# Side-chain substitutions in a minibinder for Neurotensin receptor R8

The target is Neurotensin receptor R8, from Escherichia coli.

Target sequence: MTNITDRHTLRRMSWSELTTAAQDAELKRDYERARMVWSFALHVATTTINKNLAIAHIRRCDTLLHKSKAVPGNNPCGSGQRV

Starting binder sequence: SDKDNEYFLKELEKRAKKYKGKVGKDAQEFAKAIKSKKASPAEIKKLKNKALKALKEAEENPGIVEDLSSEDFEDMTDLVLNLALEYKRKKLAA

The two are predicted to dock like this:
């Protein structure tokens, strides 16, 4: 769930502030928050490089979120895999 | 991914070649260390800070140090920061 006050704050932040916050969230392994902040960064990105940076990090966060939702123990049940 | 990092590294190198002073030289030294994959995370942090310092000095002193465009300042700063972070993550993910 996204805090309405948190989204209000993020909408006012610059590219530099957003990328710093997103990188901090990634360092803390909070990939759900990092993805959200990178999405705001993508929205304000003005150059192709900045857009591609944000996209790459969003993709990475999605990959890591999928790994964190896997069944613990490294061997998810094949017949029980989620969609 | 490794493809994303190769793209970002090439984009940094391309922009660094436009500048003959410290902006270009320090960015190229940083990029060479990233490309080698043999530098320690501490060495990368040192080279990162050196490249960022050169970028900031040129941005703050237009026409005196180097004619660094605002777009190149923004792009090169973001490329250096991202490449350093990704390198550190790869080395510490052992």
């Amino acid at each position: 769930m996204t805090n309405i006050t948190d989204r209000h704050t993020l909408r006012r932040m610059s590219w530099s502030e957003l990328t710093t916050a997103a990188q901090d969230a990634e360092l803390k392994r909070d990939y759900e928050r990092a993805r959200m902040v990178w999405s705001f960064a993508l929205h304000v990105a003005t150059t192709t490089i900045n857009k591609n940076l944000a996209i790459a990090h969003i993709r990475r966060c999605d990959t890591l979120l999928h790994k964190s939702k896997a069944v613990p123990g490294n061997n998810p049940c094949g017949s029980g895999q989620r969609v | 991914s490794d493809k994303d990092n190769e793209y970002f590294l090439k984009e940094l190198e391309k922009r660094a070649k436009k500048y003959k002073g410290k902006v270009g030289k320090d960015a190229q030294e940083f990029a060479k260390a990233i490309k080698s994959k043999k530098a320690s995370p501490a060495e990368i942090k040192k080279l990162k800070n050196k490249a960022l310092k050169a970028l900031k000095e040129a941005e703050e002193n237009p026409g005196i140090v180097e004619d660094l465009s605002s777009e190149d300042f923004e792009d090169m700063t973001d490329l250096v920061l991202n490449l350093a972070l990704e390198y550190k993550r790869k080395k510490l993910a052992a």

All structures and binding outcomes described here come from computation, not from experiment.

## Trial 1: E71Y

The substitution E71Y places tyrosine on binder helix 4, where glutamate only grazes target T47. The variant greatly underperforms the starting design in silico and is set aside. It has no reliable modelled pose, a loss that so slight an original contact does not explain.

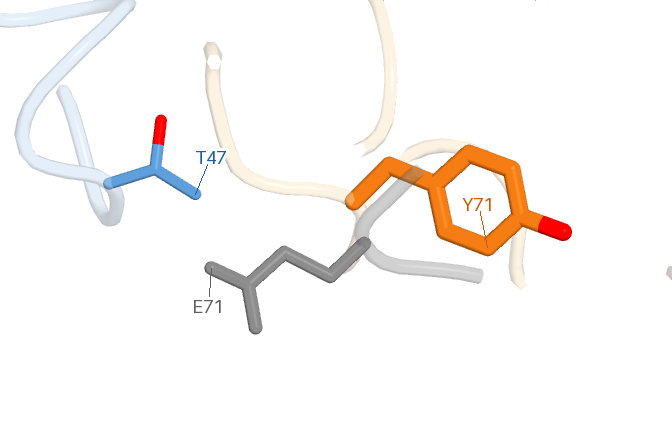
E71Y near target T47, overlaid on the earlier pose, with the old side chain gray, the new one orange and target residues blue. Dashes in these pictures mark polar contacts in a single prediction; the text follows the consensus of the predictions, so the two can differ.

## Trial 2: D78Y

Binder D78, on helix 4, lies against target W15 and hydrogen-bonds to it. D78Y is predicted to improve binding, and the variant becomes the best design so far. Tyrosine keeps the packing without the hydrogen bond, while binder E86 loses its salt bridge to target R60. A neutral side chain may suit the tryptophan's surroundings better than a carboxylate, which is costly to withdraw from water.

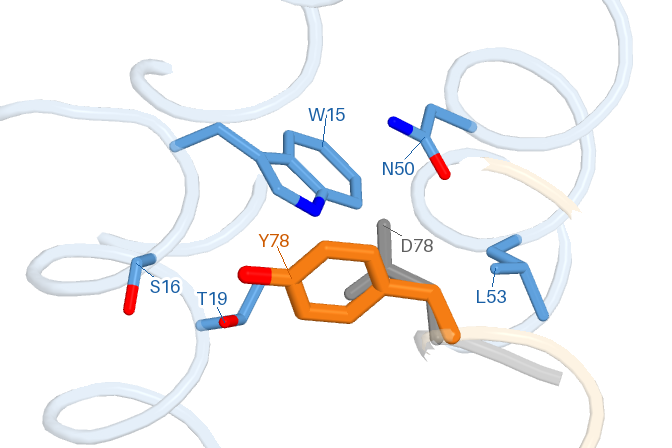
D78Y beside target W15, N50 and L53.

## Trial 3: L9I and N82D

L9I alters a helix 1 residue with no lasting target contact, while N82D alters a helix 4 residue that touches target L53 and hydrogen-bonds to target H57. The predicted effect is strongly negative, and both are dropped. No dependable pose emerges. A charge beside nonpolar leucine may be unfavorable, although L9I could also disturb the binder's fold.

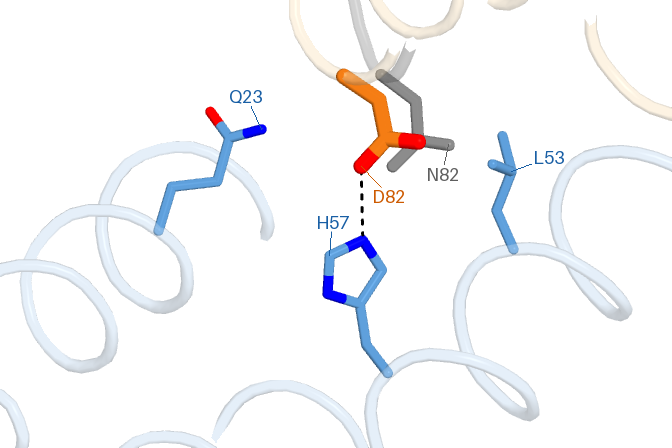
N82D among target Q23, L53 and H57.

## Trial 4: D4Y and Y78Q

Binder D4, on helix 1, contacts target A56 and forms a salt bridge with target R59, while binder Y78 rests on target W15. With D4Y and Y78Q, the design is much less likely to bind, by the model, and neither is kept. Its placement is uncertain. Removing the charge pair, the aromatic packing or both could be responsible.

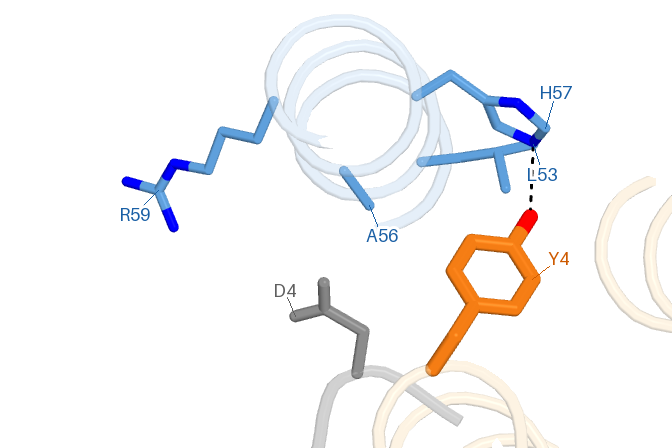
D4Y near target A56 and R59.

## Trial 5: F8R and R89K

F8R replaces a helix 1 ring lying against target N52, L53 and A56. R89K replaces a helix 4 arginine that touches the like-charged target R60. The pair is far inferior by the score and is discarded. No convincing complex forms in the model. Since R89K preserves charge, putting arginine on a largely nonpolar patch is the likelier problem, though the trial cannot separate them.

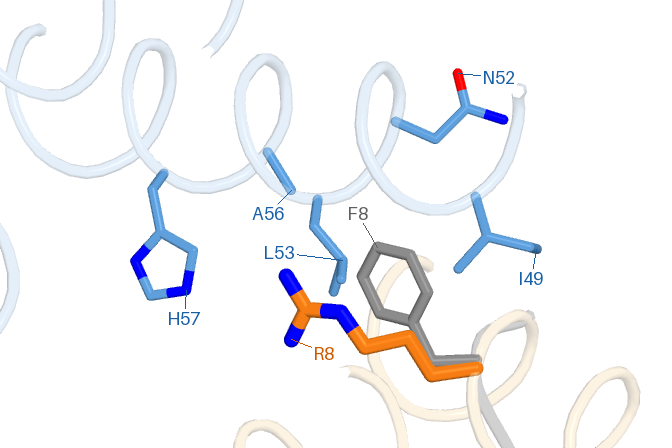
F8R overlaid on the earlier pose, with target N52, L53 and A56.

## Trial 6: Y78D and R89F

Y78D restores aspartate where tyrosine meets target W15, and R89F replaces the arginine beside target R60. Together they are predicted to impair binding severely, so binder Y78 and R89 stay. The variant cannot be placed reliably. It differs from the starting design only by R89F, which suggests that phenylalanine is a poor replacement for the flexible, polar arginine.

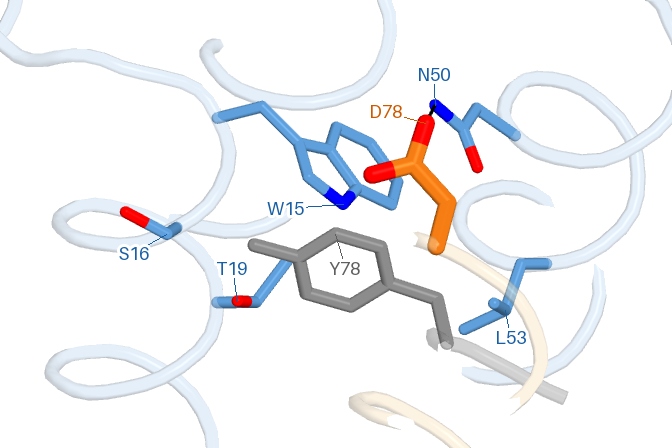
Y78D beside target W15, N50 and L53.

## Trial 7: D4E and E74H

D4E lengthens the acid paired with target R59, and E74H replaces a helix 4 glutamate that hydrogen-bonds to target N50. In silico, the variant underperforms the best design so far by a wide margin and is dropped. Its pose is unresolved. Either substitution might upset a polar contact that depends on precise geometry.

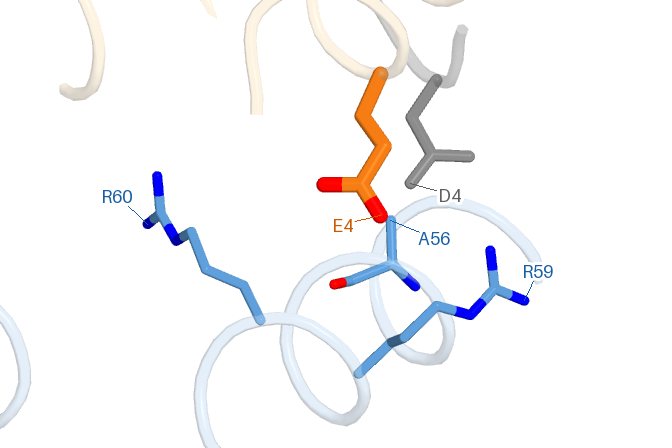
D4E near target A56, R59 and R60.

## Trial 8: N82Q

N82Q adds a methylene group to the amide side chain that meets target L53 and H57. The predicted effect is large and negative, so asparagine stays. The model finds no trustworthy pose. Because the amide is preserved, length probably matters here: glutamine may overshoot the hydrogen-bonding position at target H57.

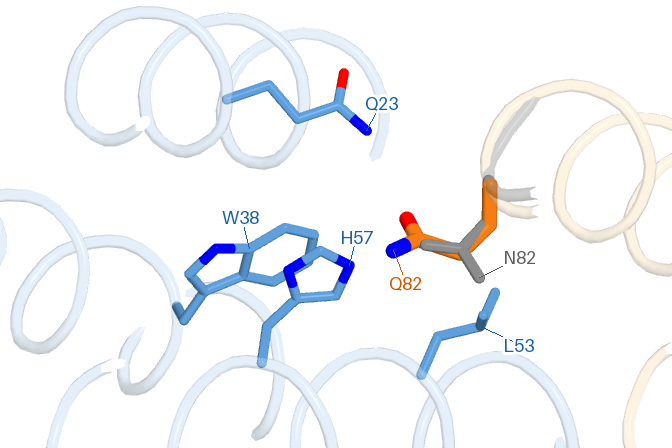
N82Q overlaid on the earlier pose, with target Q23, W38, L53 and H57.

## Trial 9: E74D

E74D shortens the binder side chain that hydrogen-bonds to target N50. By the model, this variant is far less likely to bind, and glutamate is retained. No clear binding arrangement appears. The charge is unchanged, so a plausible explanation is that aspartate cannot reach its partner.

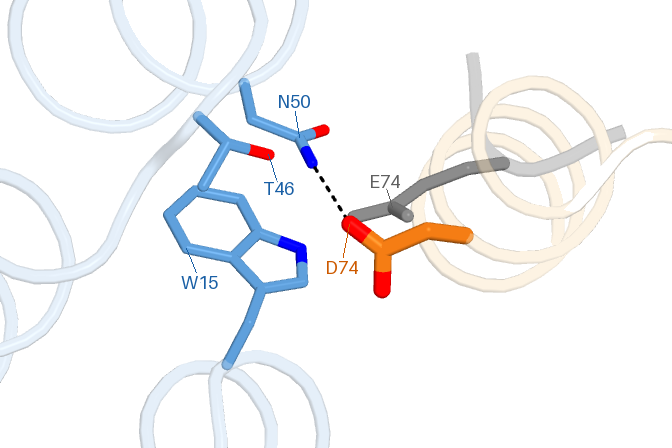
E74D near target W15, T46 and N50.

## Trial 10: D4M and D75F

D4M removes the acid next to target A56 and R59. D75F replaces a helix 4 aspartate that hydrogen-bonds to target T47 and lies against both it and target I49. The combination is greatly inferior by the score and is not kept. It lacks a credible pose. Both substitutions exchange a small polar group for hydrophobic bulk, and either might be poorly accommodated.

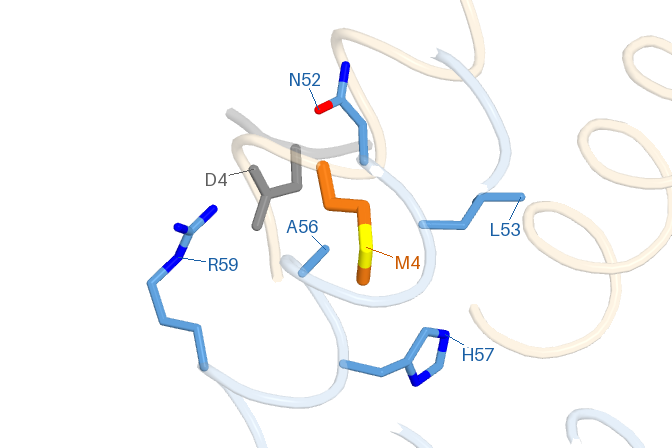
D4M overlaid on the earlier pose, with target A56 and R59.

## Trial 11: F8M

F8M puts methionine in place of the ring covering target N52, L53 and A56. It is predicted to impair binding sharply, and phenylalanine remains. The binder's position becomes uncertain. Hydrophobicity alone seems insufficient here, perhaps because a flexible chain cannot reproduce the broad, rigid face of a ring.

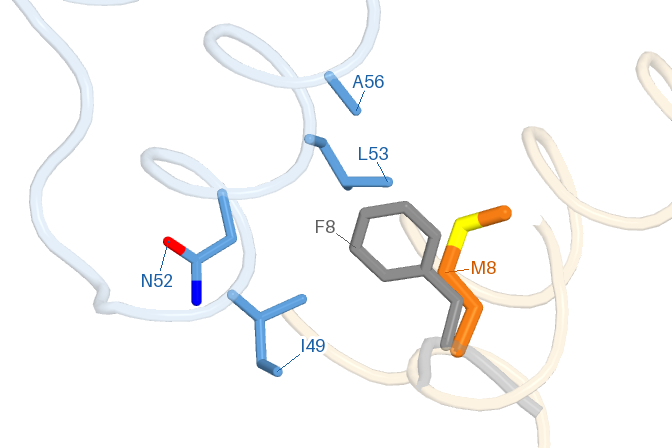
F8M overlaid on the earlier pose, with target N52, L53 and A56.

## Trial 12: D75E

D75E extends the acid that sits against target T47 and I49. The variant underperforms heavily in silico and is set aside. Glutamate still touches both residues, but the hydrogen bond to target T47 disappears and the binder shifts. The extra length probably prevents the carboxylate from holding its original position.

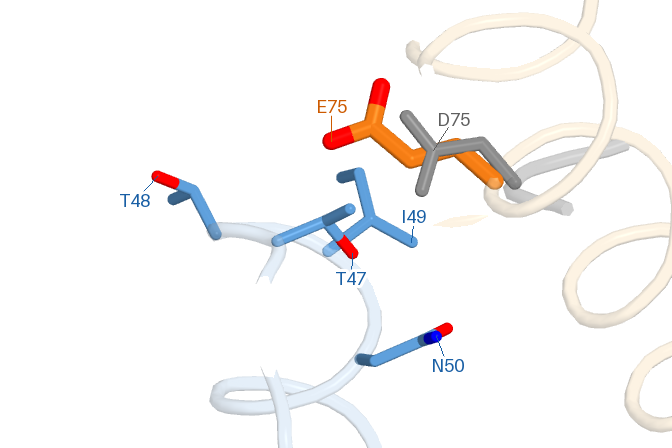
D75E beside target T47 and I49.

## Trial 13: D4I and E11N

On helix 1, D4I replaces the salt-bridge partner of target R59, and E11N shortens a side chain resting on target I49. Their predicted effect is strongly negative, and neither is carried forward. No pose can be assigned with confidence. Lost charge pairing, reduced packing or the lower helix preference of asparagine could each contribute.

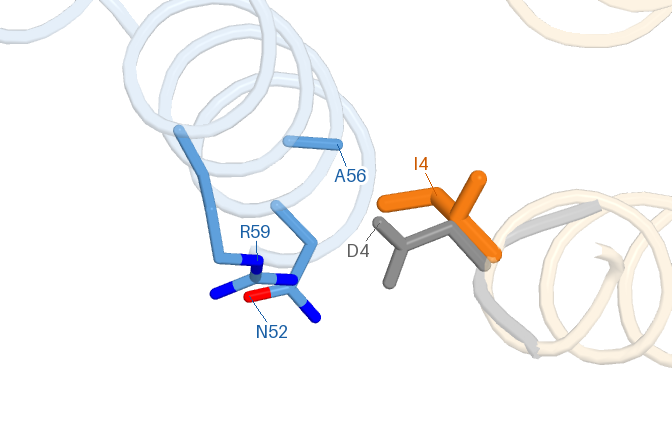
D4I overlaid on the earlier pose, with target N52, A56 and R59.

## Trial 14: Y7F and L79I

Binder Y7, on helix 1, touches target I49 and N52 and hydrogen-bonds to the latter. Binder L79, on helix 4, also touches target I49. Y7F with L79I leaves the design much less likely to bind, by the model, so both are rejected. The complex is poorly defined. The missing hydroxyl or the altered branching may be responsible, conservative as each change looks.

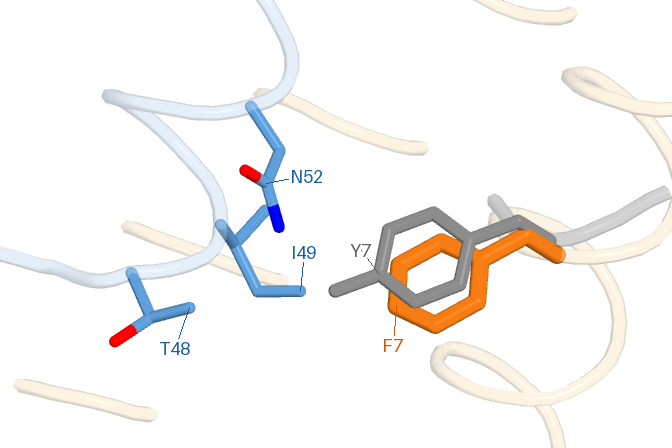
Y7F overlaid on the earlier pose, with target T48, I49 and N52.

## Trial 15: Y7K

Y7K exchanges the tyrosine at target I49 and N52 for lysine. By the score, the result is far inferior to the best design so far, and tyrosine stays. No reliable pose is found. A slender, charged chain probably cannot supply both the ring's packing and its well-placed hydrogen bond.

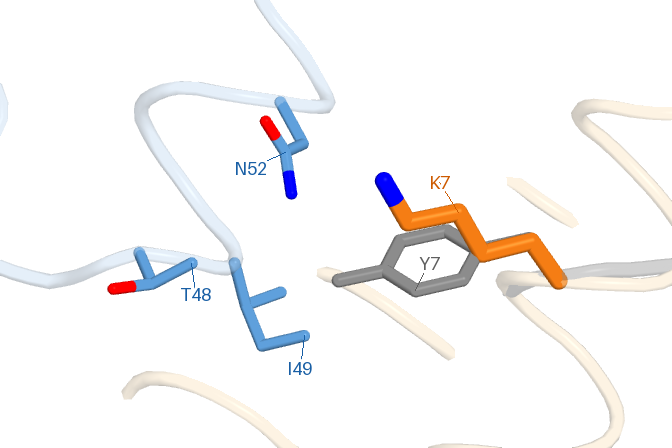
Y7K overlaid on the earlier pose, with target T48, I49 and N52.

## Trial 16: Y78S and L81K

Y78S shrinks the residue on target W15, while L81K replaces a helix 4 leucine with no persistent target contact. The pair outperforms the best design so far in silico, and both are carried forward. Binder S78 hydrogen-bonds to target W15 and N50, binder K81 brushes target S16, and binder E86 regains its salt bridge to target R60. Serine may offer hydrogen bonding without the cost of a charge, but neither substitution can be credited alone.

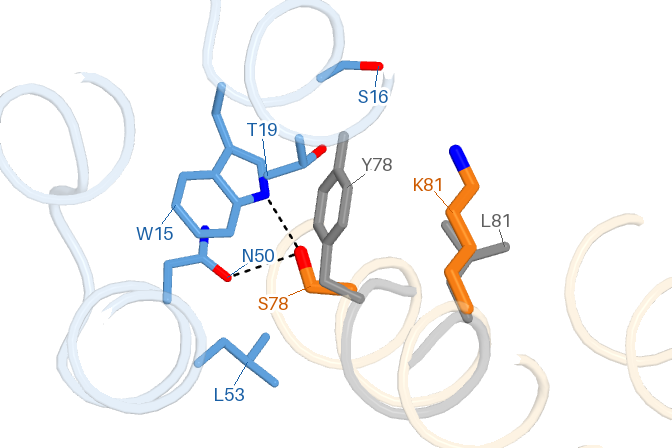
Y78S and L81K with target W15, S16 and N50.

## Trial 17: F8I

F8I introduces a branched aliphatic side chain where phenylalanine spans target N52, L53 and A56. The substitution is predicted to impair binding greatly and is dropped. Isoleucine reaches only target L53, and binder R89 no longer rests against target R60. As with methionine, the likely shortcoming is poorer coverage of this patch.

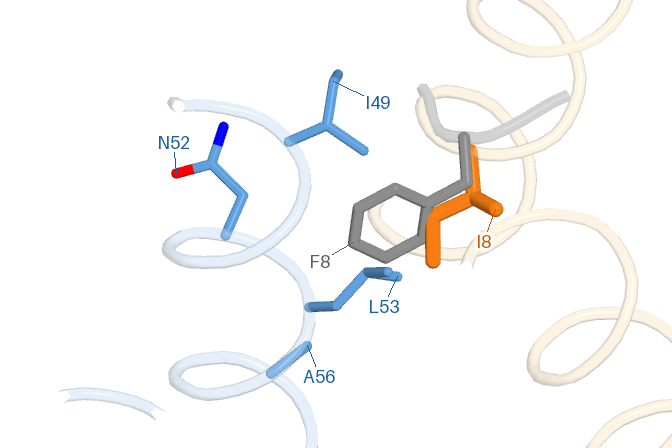
F8I among target I49, N52, L53 and A56.

## Trial 18: L85F

L85F enlarges a helix 4 residue that contacts target Q23. The predicted effect is positive, making this the best design so far. Phenylalanine keeps that contact and also reaches target E26, L27 and H57. Its ring appears to fill space that leucine leaves open, linking two helical stretches of the target.

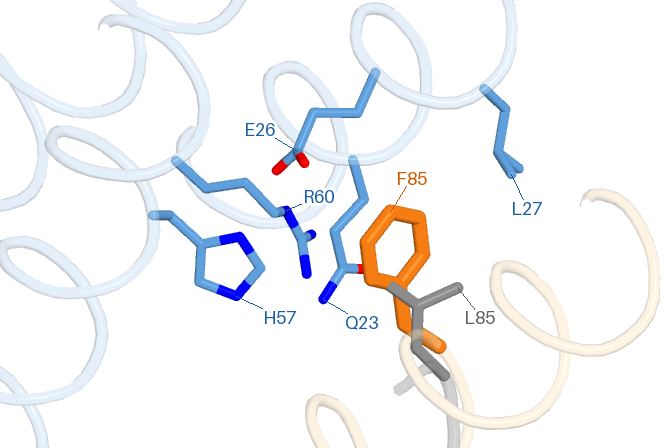
L85F among target Q23, E26, L27 and H57.

## Trial 19: E11A and D75A

E11A and D75A trim two acids that touch target I49, with binder D75 also hydrogen-bonding to target T47. The variant underperforms in silico and is not kept. Binder A75 still meets target I49 but loses target T47, and binder A11 only skims the isoleucine. Binder R15 also loses contact with target I49, and binder E74 loses its hydrogen bond to target N50. The smaller side chains probably loosen this region, though their separate effects are unknown.

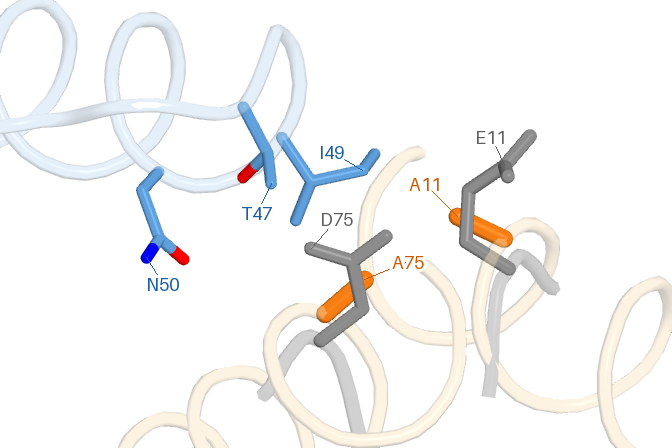
E11A and D75A with target T47, I49 and N50.

## The resulting design

The best design overall comes from trial 18 and is far superior to the start by the score. It carries D78S, L81K and L85F, all on helix 4, and its interface is modelled with confidence.

Final binder sequence: SDKDNEYFLKELEKRAKKYKGKVGKDAQEFAKAIKSKKASPAEIKKLKNKALKALKEAEENPGIVEDLSSEDFEDMTSLVKNLAFEYKRKKLAA

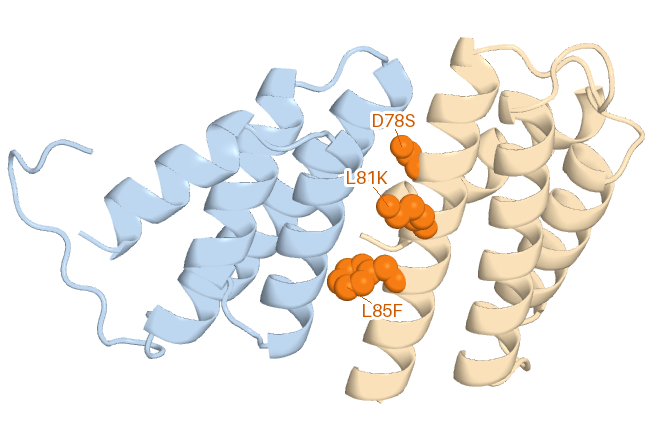
The final complex, with the target pale blue, the binder pale orange and side chains that differ from the start as orange spheres.

## What this target wants from a binder

On binder helix 1, the predictions favor aromatic residues: Y7 against target I49 and N52, and F8 across target N52, L53 and A56. Binder E11, R15, D75 and L79 complete the packing around target I49. Every variant that replaces binder D4 fares poorly, but always alongside another substitution, so its importance is uncertain.

On helix 4, they favor polar side chains of particular lengths: glutamate at 74 for target T46 and N50, aspartate at 75 for target T47, and asparagine at 82 for target H57. Serine at 78 and lysine at 81 are favored as a pair, hydrogen-bonding in the final model to target W15 and N50 and to target S16, respectively. Position 85 benefits from a phenylalanine ring, while binder E86 and R89 lie against target R60.

The predictions argue against removing the rings at binder positions 7 and 8, placing tyrosine at 71, or changing side-chain length at 74, 75 and 82, even when the functional group is preserved.